Tuning a minibinder against an LXG domain-containing protein

The target was an LXG domain-containing protein, or possibly one domain of it: MGGSTFYLKWYQSTNLQDEDMDNLVFGYYLLNQVEEQLKVAEKDDSKKTEENIHSLALKISTYSSKSGSDRGTKESQVLLNRYYSRLGQFGVNVAAENFNNIKSNIGEYQEDIKNIKSVQKQALEYYKINEDSLKQKK

The starting design was a minibinder of 90 residues: SSEEVVKILEILLKLVKETKDKKDLEALGSESYEYIVPVVKKIDPKDKNFEKITRTILQIIKHVQKRITGNPILMKGAAEILELLLEKNN

Folding the sequences together gives this model.
């Protein structure tokens, strides 16, 4: 709710479709969720944590692969597809790895997330999405 | 058998890693995805080789996507396989 005026202004200033908005928002939450599970994995060797990370990585890779867009303006397509491409590569890389290798290289995956969040921030800023409104929609 | 599927997928993964020509890799990726789709549709998630099969498929996708970008046929095929894998992991 806190971003309702922001959503209207964002829609009027871009040609972003409802589907692209949903994909951007879902990608934001999925990335935060996998980041949190990687923090858990630093201290937890459980099968549950392994299953959570694998499932989240599959969701990320599947969602980003289906989120590629030929809709909207050329500028919006370039920005969104860059974000989805990097998110998708991360998702497949994590989903393809066994848990021991993920744990042995956690820092590299956490750095990848940091870099993806930089691209994500650019997308949010371009579309004038207030991150506080995304936190409220959780 | 699921053991034979593992052997075939491992051969496909090796070929994907070794293929240097972009056009050859695009063709190999497309043919690999055509083989993989029915495999994922039929595999029982409780099969002893399910995790090995799943991981090998994801490695194939990873290596194709690393070198081939912007190919809509490969992107669509990978998305179908990833969606099927996600369904099997629920």
């Amino acid at each position: 709710m806190g971003g309702s005026t922001f959503y209207l202004k964002w829609y009027q200033s871009t040609n972003l479709q409802d589907e692209d908005m949903d994909n951007l928002v879902f990608g934001y939450y999925l990335l935060n969720q996998v980041e949190e599970q990687l923090k858990v994995a630093e201290k937890d060797d459980s099968k549950k944590t392994e299953e959570n990370i694998h499932s989240l990585a599959l969701k990320i890779s599947t969602y980003s692969s289906k989120s590629g867009s030929d809709r909207g303006t050329k500028e919006s397509q370039v920005l969104l597809n860059r974000y989805y491409s990097r998110l998708g590569q991360f998702g497949v890389n994590v989903a393809a790895e066994n848990f021991n290798n993920i744990k042995s290289n956690i820092g590299e995956y956490q750095e990848d997330i940091k870099n993806i969040k930089s691209v994500q921030k650019q997308a949010l800023e371009y579309y004038k999405i207030n991150e506080d409104s995304l936190k409220q929609k959780k | 058998s699921s053991e034979e599927v593992v052997k075939i997928l491992e051969i496909l993964l090796k070929l994907v890693k070794e293929t240097k020509d972009k056009k050859d890799l695009e063709a190999l990726g497309s043919e690999s995805y055509e083989y993989i789709v029915p495999v994922v549709k039929k595999i029982d998630p409780k099969d002893k080789n399910f995790e090995k099969i799943t991981r090998t498929i994801l490695q194939i996708i990873k290596h194709v996507q690393k070198r081939i970008t912007g190919n809509p046929i490969l992107m669509k095929g990978a998305a179908e396989i990833l969606e099927l894998l996600l369904e099997k992991n629920n």

The site was mostly helical. Binder helix 3 laid L58 and I61 against a nonpolar patch of target L58, V92, A95 and A96, while binder E51 and K62 formed salt bridges with target K47 and E97. Binder helix 4 set L82 and L86 around target T62. All structures and binding effects described here were computed, and confirming them would take experiments.

Introducing K62V, L82I and E83Q into the starting binder gave looser predicted binding. The substitutions removed the charges that had paired with target E97 and K66 and reshaped a side chain resting on target S61, T62 and V92. The variant could not be placed reliably on the target, and the starting sequence remained the working design.

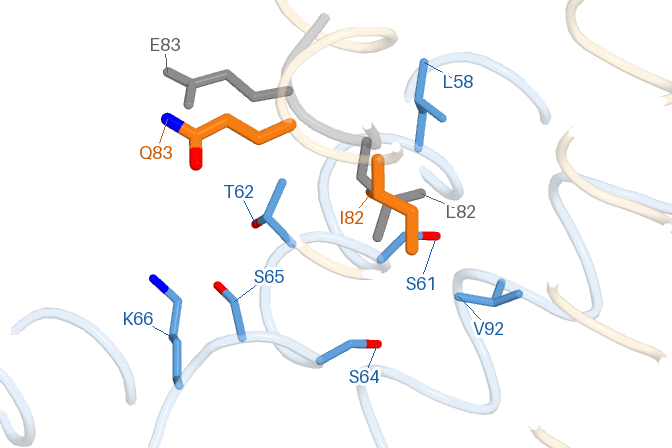
L82I and E83Q are shown with old side chains in gray, new ones in orange and target residues, including T62, K66 and V92, in blue. These views use one predicted model apiece and draw its polar contacts as dashes; the text goes by what most predictions agree on, which may be fewer bonds.

The R55L, L82K and N89Q form was predicted to grip the target less tightly than the working design. Binder R55 had grazed target A96 and N98, and binder N89 had rested on target L58. Putting a charge at position 82, beside target V92, may have been costly, but no dependable pose emerged to show it.

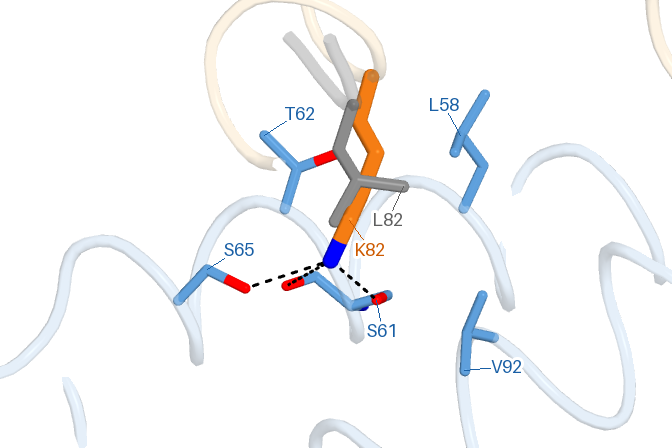
L82K is shown near target S61, T62 and V92.

With M75K and L86Q, the binder was a weaker predicted hit than the working design. Binder M75 had made no lasting contact, whereas L86 had lain against target L58, K59 and T62. The variant's placement was uncertain, leaving its new contacts unknown.

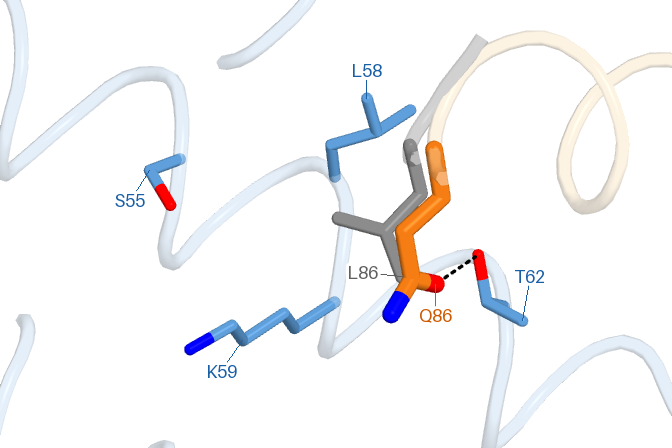
L86Q is shown near target L58, K59 and T62.

Together, K14E, A78K and A79S rendered the modelled binder far stickier toward the target. Binder A79 had simply touched target S65, and serine added a hydroxyl that hydrogen-bonded to it. Binder K78 newly brushed target V92, while position 14 stayed out of contact. Elsewhere, binder R55 gained a hydrogen bond to the backbone of target E97, and binder Q65 settled against target Q89 and V92. No substitution could be credited alone, and all three entered the working design.

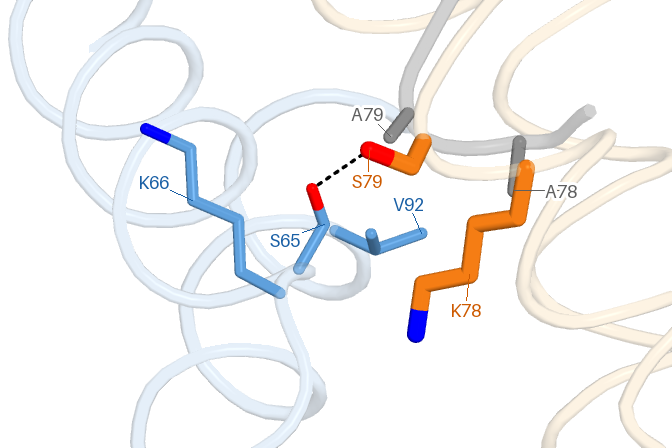
A79S and A78K are shown with target S65, K66 and V92.

By prediction, L58V, Q65W and S79R would make binding much weaker. Binder L58 had touched target A95 and A96, binder Q65 had met target Q89 and V92, and binder S79 had bonded to target S65. Valine may have fallen short, or the two bulky replacements may have crowded the site, but the pose was too uncertain to tell.

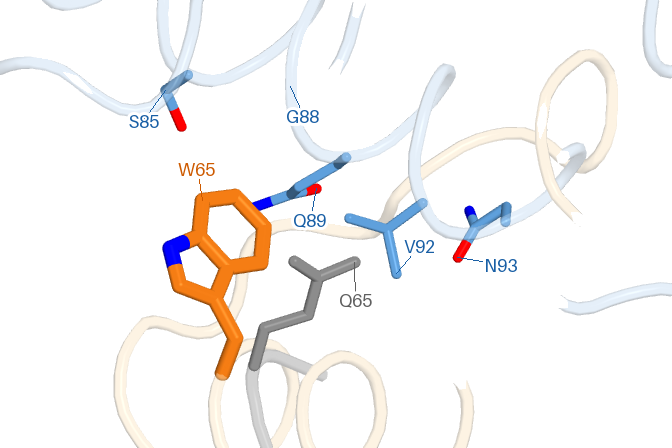
Q65W is laid onto the earlier design's pose, near target Q89, V92 and N93.

Introducing E83H gave tighter predicted binding, and it was carried forward. In the working design the glutamate had rested on target T62, no longer paired with target K66. Histidine rested on the same threonine, so the contacts did not explain the gain.

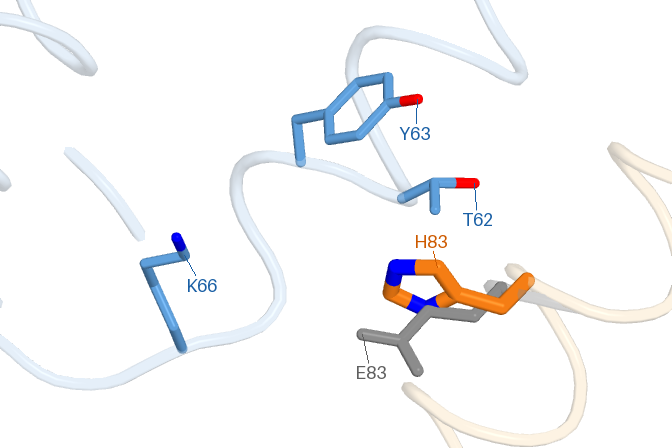
E83H is shown with target T62, Y63 and K66.

The R55L, K62F and H83R form was expected to hold the target far less tightly. Binder R55 had lain against target A96 and N98, and binder H83 against target T62. Phenylalanine could not keep the salt bridge from binder K62 to target E97, a plausible cost, though the variant had no trustworthy pose.

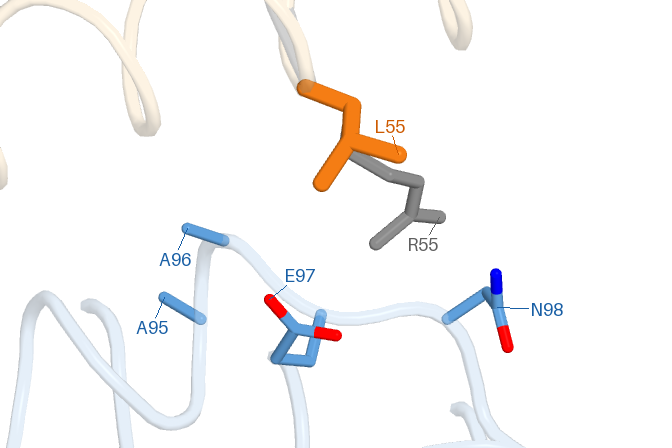
R55L is laid onto the earlier design's pose, near target A96, E97 and N98.

The binder with L85Q was a much weaker predicted hit than the working design. Leucine had packed against target L58, which glutamine only skimmed. The pose shifted, and binder Q59 lost its hydrogen bond to target E97. The contact between the leucines probably helped keep the binder aligned.

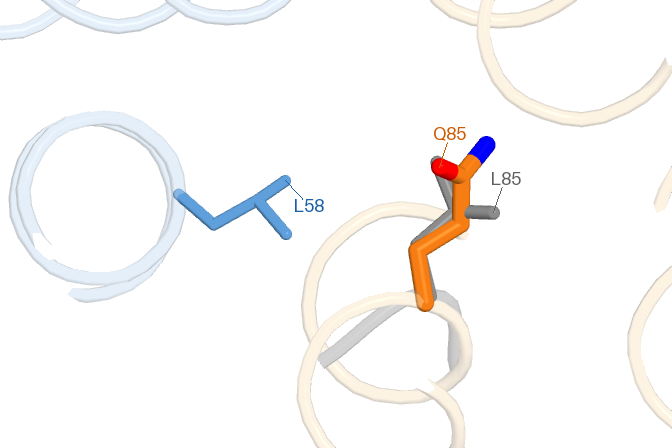
L85Q is shown beside target L58.

L58M and N89D left the modelled binder less sticky. Methionine kept the leucine's contacts with target A95 and A96 and reached target V92. Aspartate stayed against target L58 and added a hydrogen bond to target S55. Binder Q59, however, lost its bond to target E97, which may have outweighed these additions.

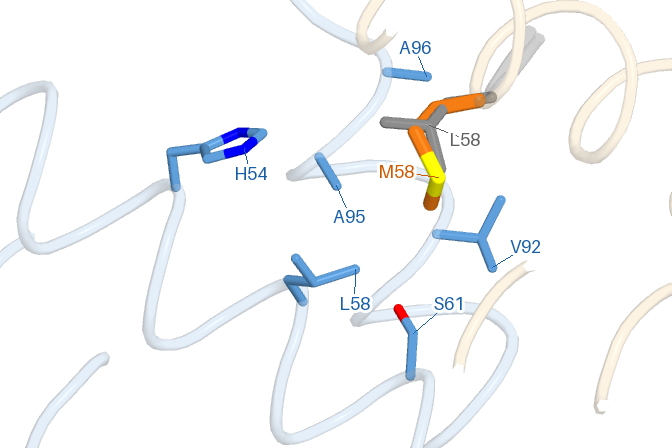
L58M is shown near target V92, A95 and A96.

On its own, L82K was predicted to make binding much weaker. The leucine had sat against target S61 and T62, with a backbone hydrogen bond to the latter, and the lysine variant found no reliable pose. A charged group is costly to strip of water, which suggested why this position suited leucine better.

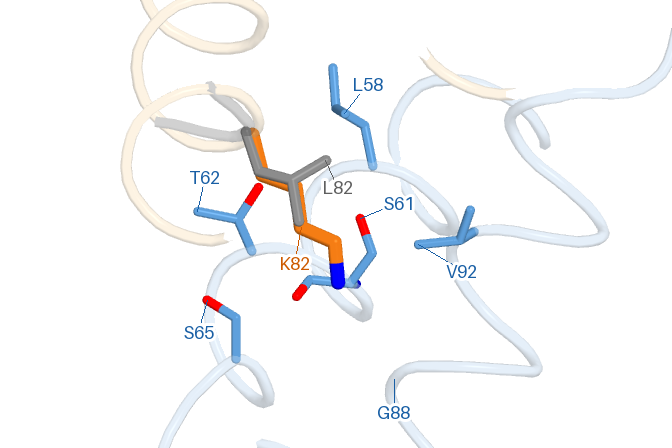
L82K is laid onto the earlier design's pose, near target S61, T62 and V92.

Introducing M75K and L86Q into the current working design gave tighter predicted binding, and both were kept. Binder M75 had grazed target K66 and S67, and lysine now hydrogen-bonded to that serine. Glutamine retained the leucine's contacts with target L58, K59 and T62, but not Y63.

Their neighbours adjusted too. Binder R55 bonded to the backbone of target A95, binder L58 met target L58, and binder H83 replaced S79 as the hydrogen-bond partner of target S65, while binder L82 let go of target T62. The same pair had fared worse in the starting design, so its value apparently depended on the substitutions adopted in between.

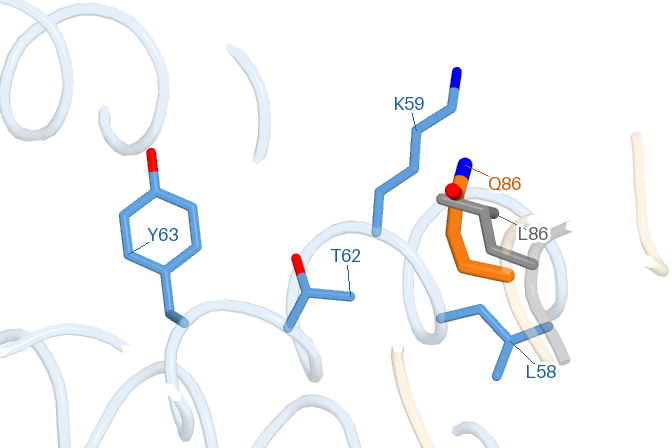
L86Q is shown with target L58, K59, T62 and Y63.

The H83S form was computed to grip far less tightly. Histidine had both leaned on target T62 and bonded to target S65, whereas serine hardly reached the threonine. Binder S79, L82 and Q86 picked up hydrogen bonds, but these apparently could not compensate for the missing ring.

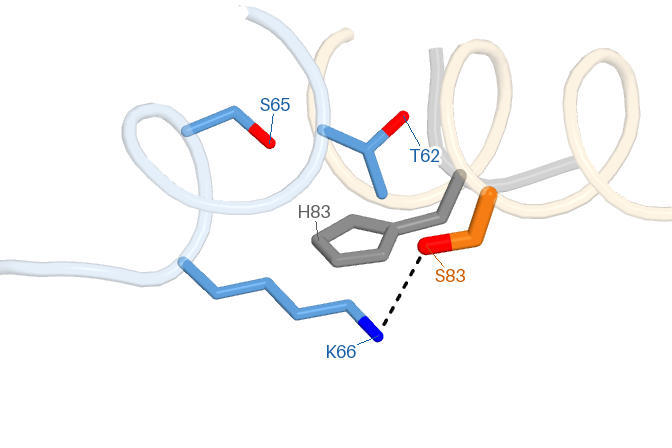
H83S is shown with target T62, S65 and K66.

With I61V and Q86F, the binder was a far weaker predicted hit than the working design. Valine still touched target V92, as isoleucine had, and phenylalanine kept target K59 and T62. However, binder positions 86 and 58 both lost target L58, and the hydrogen bond to target S65 passed from binder H83 back to S79. Undoing part of the earlier rearrangement may have been the cost.

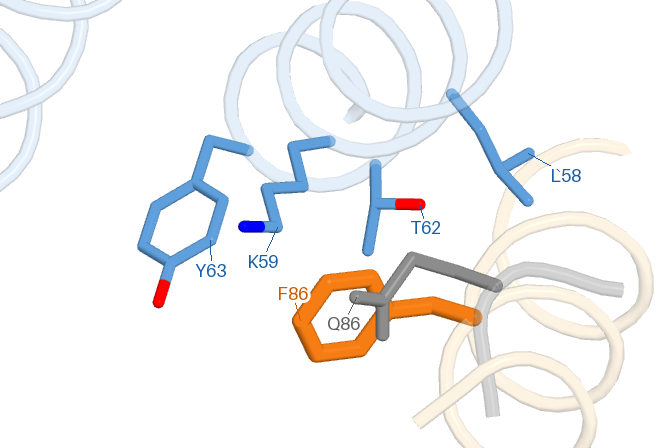
Q86F is shown with target L58, K59, T62 and Y63.

Q59H, I61Y and L82N rendered the modelled binder much less sticky. Binder Q59 had hydrogen-bonded to target A96 and E97, and binder I61 and L82 had both touched target V92. A large ring and a polar amide may have suited that valine poorly, but no credible pose was available to check.

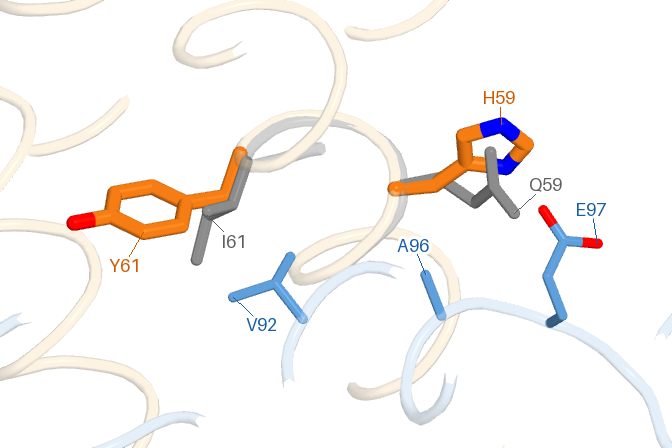
Q59H and I61Y are laid onto the earlier design's pose, near target V92, A96 and E97.

By prediction, R55D would make binding much weaker. The arginine had by now formed a salt bridge with target E50 and hydrogen bonds to target H54 and the backbone of target A95 and E97. The variant could not be placed with confidence. Aspartate is short and cannot donate those bonds, and its charge was probably repelled by the target's glutamates.

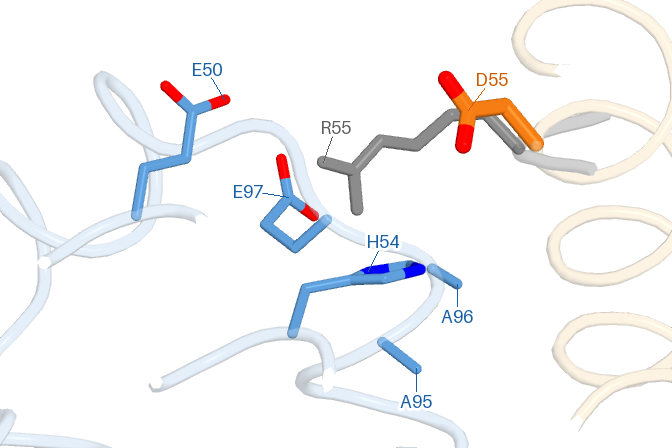
R55D is shown near target E50, H54, A95 and E97.

Introducing L58M alone gave much looser predicted binding. Methionine kept target A95 and A96 but traded target L58 for V92. Despite some new contacts elsewhere, binder R55 and Q59 lost hydrogen bonds to target A95 and E97, respectively. The longer, unbranched side chain seemed to unsettle its polar neighbours.

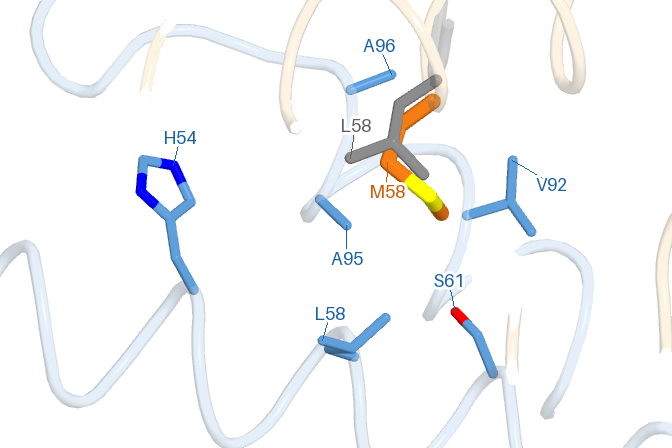
L58M is shown near target L58, V92, A95 and A96.

The best design carried K14E, M75K, A78K, A79S, E83H and L86Q. It had a confidently modelled interface and was predicted to bind far better than the start.

Its sequence was: SSEEVVKILEILLELVKETKDKKDLEALGSESYEYIVPVVKKIDPKDKNFEKITRTILQIIKHVQKRITGNPILKKGKSEILHLLQEKNN

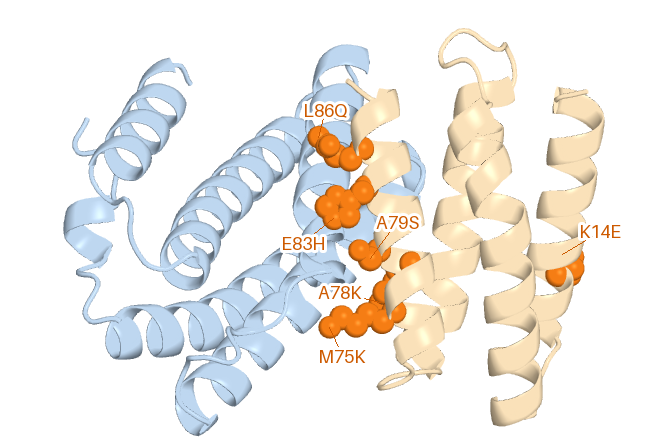
The final complex is shown with the target in pale blue, the binder in pale orange and side chains that differ from the start as orange spheres.

Against this target, the predictions favored an aliphatic centre on binder helices 3 and 4: leucine at 58, 82 and 85, with I61 alongside, facing target L58, V92, A95 and A96. Around it they favored long polar side chains, with binder R55, Q59 and K62 engaging target E97 and its surroundings, although only R55 of these was tested alone. Along target residues 62 to 67, they favored binder H83, together with K78 and S79, which arrived as a group with E14. Binder K75 and Q86 helped only once those were present.

The predictions argued against a negative charge at binder position 55, methionine at 58, lysine at 82, a side chain as small as serine at 83, and glutamine at 85. They also favored preserving the existing polar network over collecting new contacts at its expense.